# Side-chain replacements in a nanobody designed against FMN reductase (NADH) NtaB

Target, NtaB: MTLPAFHCPTPSDMRRSMGRFTTGVAIVSADDGTGNPCAMTISSLTSVSLEPPILLVSLTHGSRTTDAVEAGGRFAVSILGSRQEAIARRFATRGGARFEGLPVDLSRSGLPLIPDALAQLECRVHSAHDVGDHRVFYGEVVDMRWRDGTGLAFYSGRFGDFHDFGHDELPWLY

Starting nanobody, numbered sequentially along the chain: QVQLQESGGGLVQAGGSLRLSCAASGNIDRIFSMGWYRQAPGKEREFVAAISKRGVALYADSVKGRFTISRDNAKNTVYLQMNSLKPEDTAVYYCASGDPDYWGQGTQVTVSS

All structures and effects on binding are computed estimates that have not been tested experimentally.

## V56Y

V56Y, in CDR2, is computed to be unfavorable relative to the starting design. The original valine rests against target D67 and E70, on a helix, whereas the tyrosine variant has no reliable binding pose. The aromatic ring may be too large for this site.

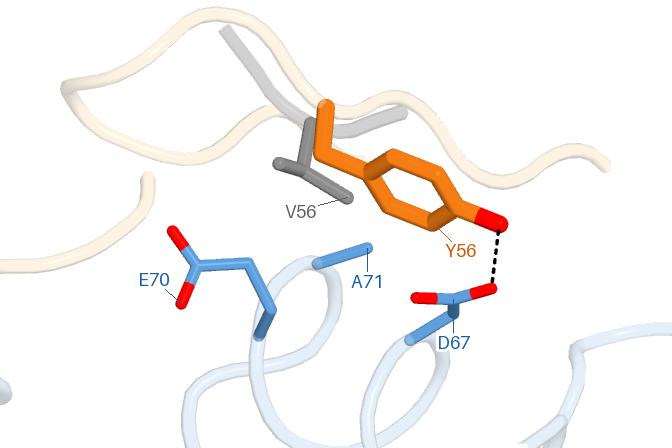
V56Y near target D67, E70 and A71, with the old side chain gray, the new one orange and target residues blue. Each close-up shows one of several predicted models, with close polar atoms joined by dashes; some don't hold up in repeat predictions, and the text doesn't count them.

## R54E and V56N

With R54E and V56N, predicted affinity is much lower than for the starting design, still the current lead. Binder R54 forms salt bridges with target E70 and D130 and lies against the like-charged R135. The variant cannot be placed confidently. Glutamate could repel both acids, while asparagine makes the neighboring valine contact more polar.

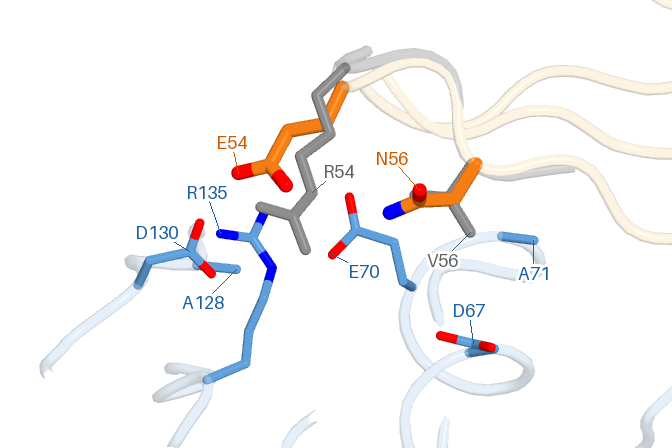
R54E and V56N overlaid on the lead's pose, near target D67, E70, D130 and R135.

## R30F and R54Y

Combining R30F with R54Y is predicted to strongly destabilize the complex. In the lead, CDR1 residue R30 pairs with target E140, although it also sits near the positive R124. Neither aromatic replacement can form the salt bridges of the arginine it displaces, which may explain why no dependable pose emerges.

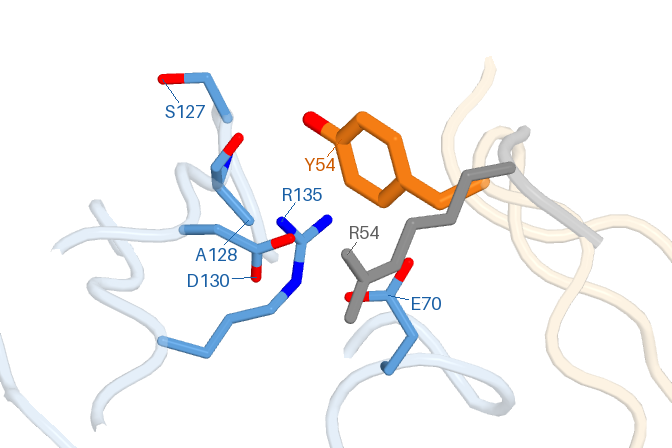
R54Y overlaid on the lead's pose, near target E70, D130 and R135.

## A57V and L58F

A57V and L58F together are expected to hurt considerably. Binder A57 only grazes target A71, while L58 lies against target D32, A68 and A71. Both replacements add bulk, possibly crowding the helix, but the variant's placement is too uncertain to establish this.

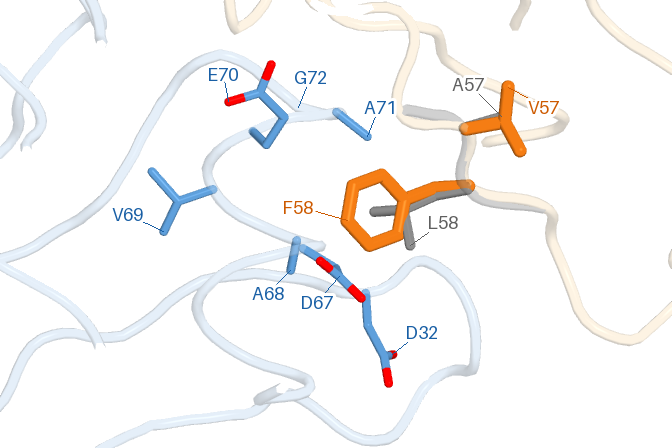
A57V and L58F overlaid on the lead's pose, near target D32, A68 and A71.

## L58M and D101E

Predicted affinity is much higher with L58M and D101E, and this variant becomes the current lead. Methionine keeps the contacts with target D32 and A71 but gives up A68. In CDR3, glutamate preserves the salt bridge that aspartate made with target R124.

A flexible, unbranched methionine may fit more easily, and the longer acid may reach its partner with less strain. The contacts alone do not explain the size of the gain or show which replacement supplies it.

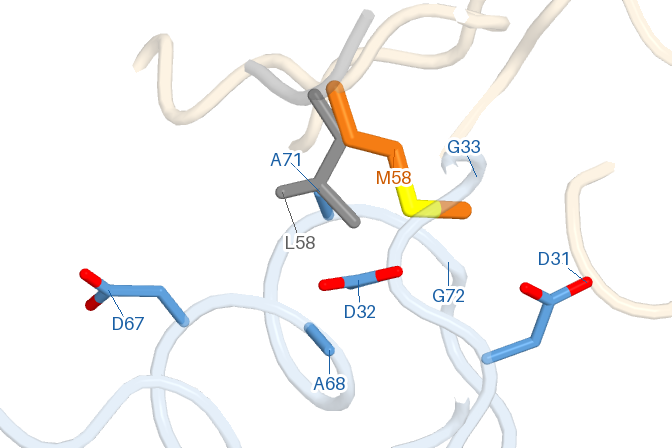
L58M near target D32, A68 and A71.

## R54D and Y59K

The pairing of R54D with Y59K is computed to be highly unfavorable. Aspartate gains a salt bridge with target R135, but loses those with E70 and D130 and places a negative charge beside E70. Binder Y59 brushes target D32, G33 and T34, of which lysine reaches only T34. Binder F32 also loses its contact with target G73. The exchange at position 54 suggests that the two acids matter more than R135, although Y59K may contribute.

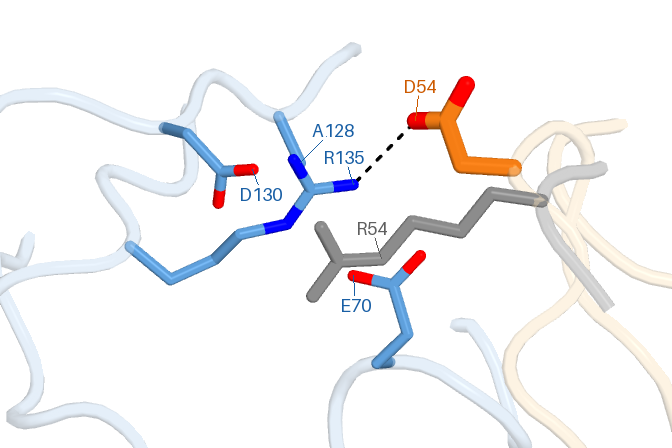
R54D near target E70, D130 and R135.

## E101R

On its own, E101R is predicted to destabilize the complex severely. The lead's glutamate pairs with target R124, and the arginine variant yields no trustworthy pose. Turning that attraction into repulsion is the likely cause.

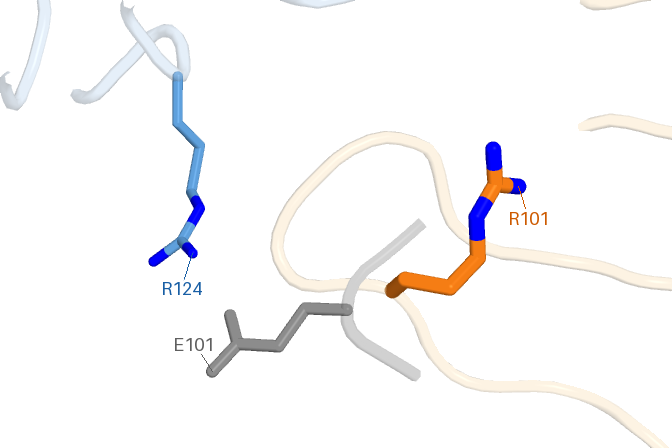
E101R near target R124.

## S52D and R54Y

S52D with R54Y is far inferior by the score. Binder S52 sits against target E70 and hydrogen-bonds to it, while the variant's binding mode is unresolved. Aspartate would put a negative charge next to E70 just as tyrosine removes the compensating positive one, so both replacements could weaken the same site.

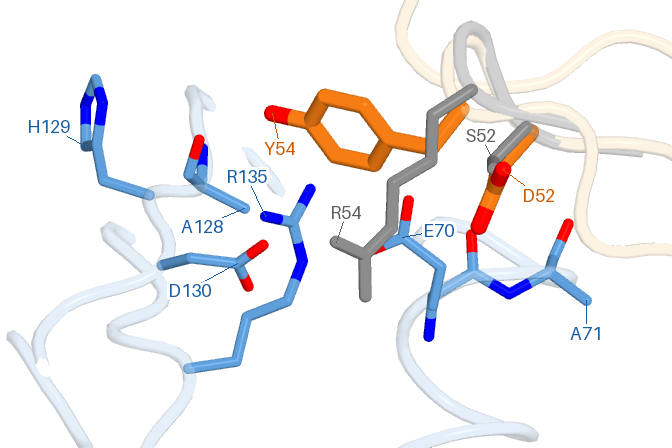
S52D and R54Y overlaid on the lead's pose, near target E70, D130 and R135.

## F32Y and R54Y

F32Y and R54Y give a much lower predicted affinity. Binder F32 lies across target E70, G73, V125, S127 and A128, spanning helix and strand. Y32 keeps all of these contacts and adds hydrogen bonds to target E70 and R135. Y54, however, only skims target E70, A128 and R135 and makes no salt bridges. The new hydrogen bonds apparently cannot offset that loss, though the effect of F32Y alone is unknown.

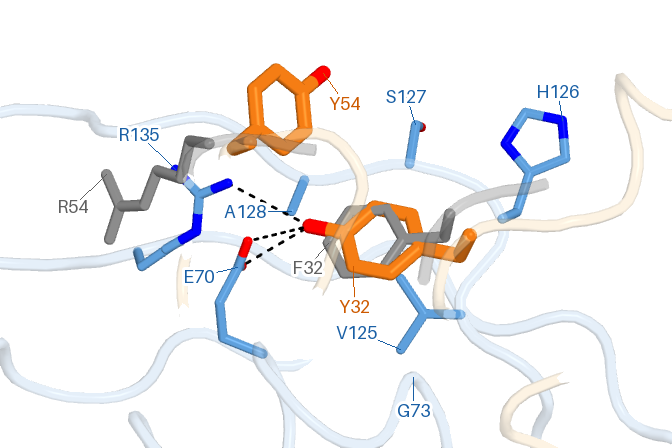
F32Y and R54Y near target E70, V125, A128 and R135.

## P100L

P100L is expected to help, and it joins L58M and D101E in the current lead. The CDR3 proline has no persistent contact with the target, whereas leucine lightly touches target R74 and S109. Such marginal contacts explain little by themselves, and removing proline's backbone constraint may also let the loop settle better.

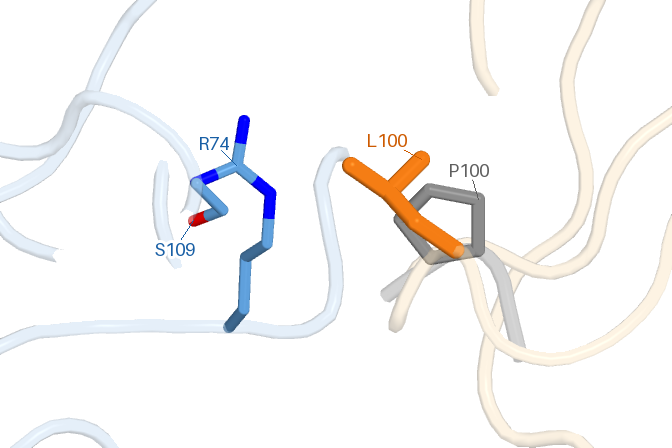
P100L near target R74 and S109.

## M58L and D99A

The variant carrying M58L and D99A is predicted to destabilize the complex. Restoring leucine recovers the contact with target A68, and binder L100 now rests against target R74. Alanine at position 99 still touches target R124 but cannot make the aspartate's salt bridge. The added contacts thus bring no net benefit, and the cost could come from the lost charge, the lost methionine or both.

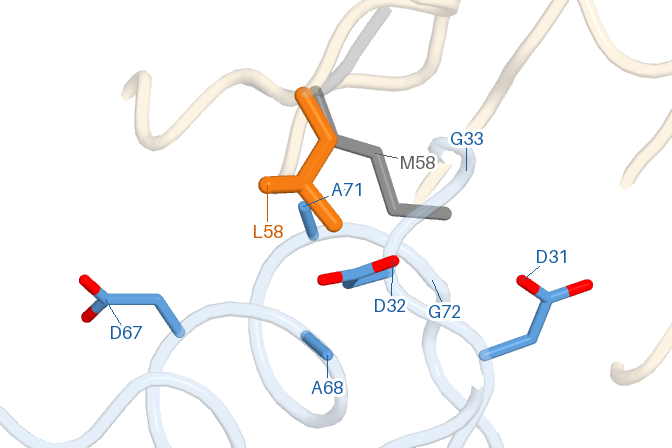
M58L near target D32, A68 and A71.

## S33Y and Y59L

Introducing S33Y and Y59L is computed to be very unfavorable, and no pose is well supported. In the lead, binder S33 hydrogen-bonds to the backbone of target A71, G72 and G73 at the end of the helix. A small hydroxyl side chain suits this close approach, which tyrosine would probably obstruct. Y59L alters a more peripheral contact, but its share cannot be separated.

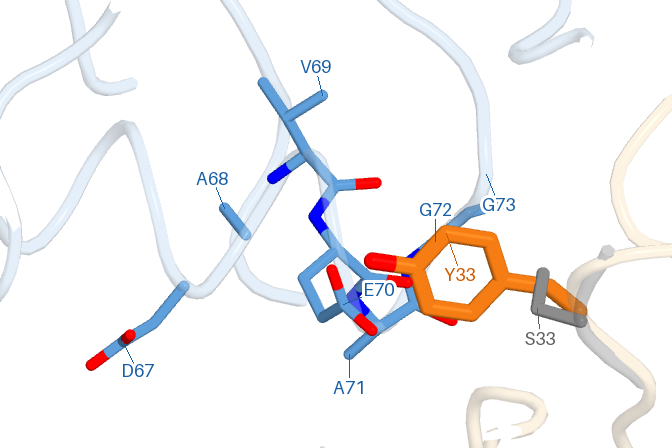
S33Y overlaid on the lead's pose, near target A71, G72 and G73.

## I51W and L100Q

Predicted affinity is far lower after I51W and L100Q. Binder I51 makes only glancing contact with target A71, as L100 does with R74 and S109, and the variant lacks a reliable pose. These light contacts do not account for so large a loss. Tryptophan might disturb the packing beneath CDR2, and glutamine removes nonpolar surface from CDR3.

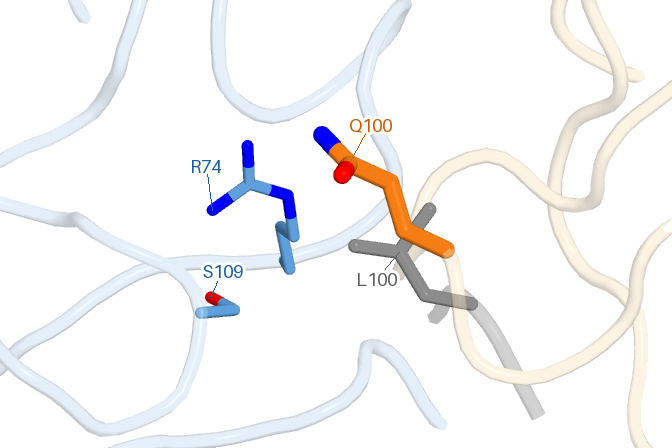
L100Q near target R74 and S109.

## S33R and A50D

S33R with A50D is expected to hurt greatly. The variant cannot be positioned with confidence. Arginine, like tyrosine, is probably too large for the backbone site that binder S33 occupies. Aspartate may also be partly buried without a charged partner, since binder A50 just reaches the nonpolar target A71.

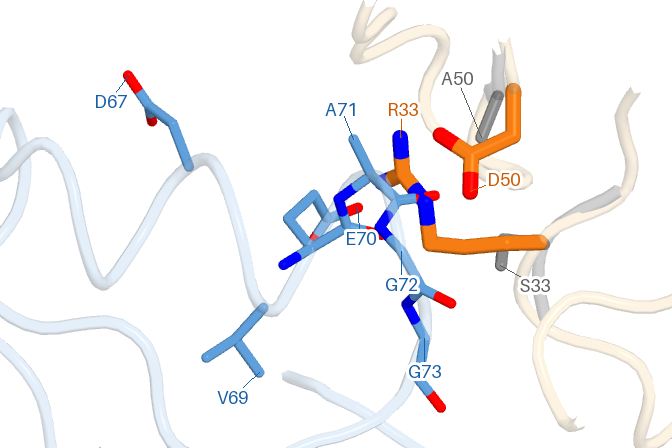
S33R and A50D overlaid on the lead's pose, near target A71, G72 and G73.

## F32G and A57L

Together, F32G and A57L are predicted to destabilize the complex markedly, leaving its geometry uncertain. Glycine removes the ring that covers the target surface from E70 and G73 to V125, S127 and A128, and it could also loosen CDR1. Leucine adds bulk near target A71. Loss of the ring is a plausible cause, but it is not tested separately.

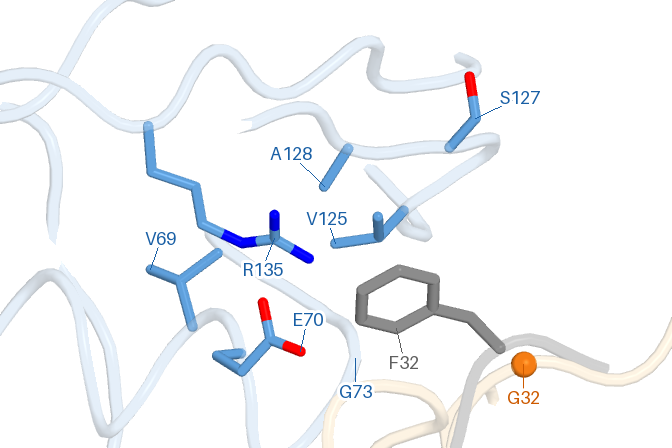
F32G overlaid on the lead's pose, near target E70, G73, V125, S127 and A128.

## Final design and target preferences

The best design carries L58M, P100L and D101E. It has a confidently modeled interface and a much higher predicted affinity than the starting nanobody.

Final sequence: QVQLQESGGGLVQAGGSLRLSCAASGNIDRIFSMGWYRQAPGKEREFVAAISKRGVAMYADSVKGRFTISRDNAKNTVYLQMNSLKPEDTAVYYCASGDLEYWGQGTQVTVSS

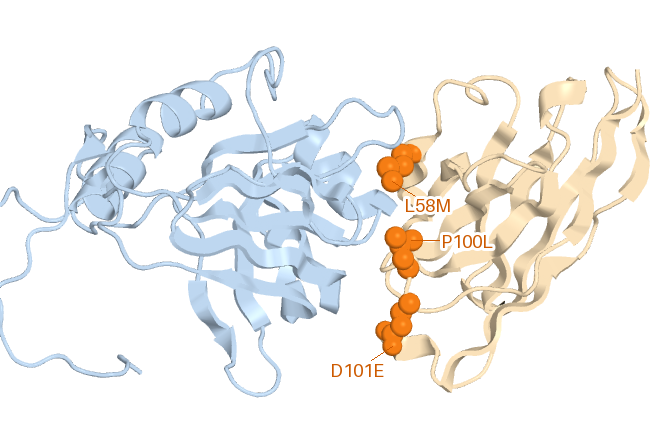
The final complex, with the target pale blue, the binder pale orange and side chains that differ from the start as orange spheres.

The predictions favor a binder that grips the target helix around E70 and A71, along with the neighboring strands. Binder F32 supplies an aromatic surface across helix and strand. Small hydroxyl side chains at 33 and 52 hydrogen-bond to the target backbone and to E70, respectively, and R54 bridges target E70 and D130. Compact V56 and flexible M58 lie along the helix, while framework F47 and D61 touch the target loop at G33 and T34.

In CDR3, the predictions favor leucine over proline at 100 and acids near target R124. D99 keeps its salt bridge in the final model. The E101 bridge is not evident there, although reversing that charge is computed to be very costly.

The models argue against removing the positive charge at binder position 54, placing one at 101, or adding bulk at 33 and 56. Stripping the ring from 32 and putting acids at 50 or 52 also appear risky. Apart from V56Y and E101R, these cautions rest on paired replacements and are less certain for any single position.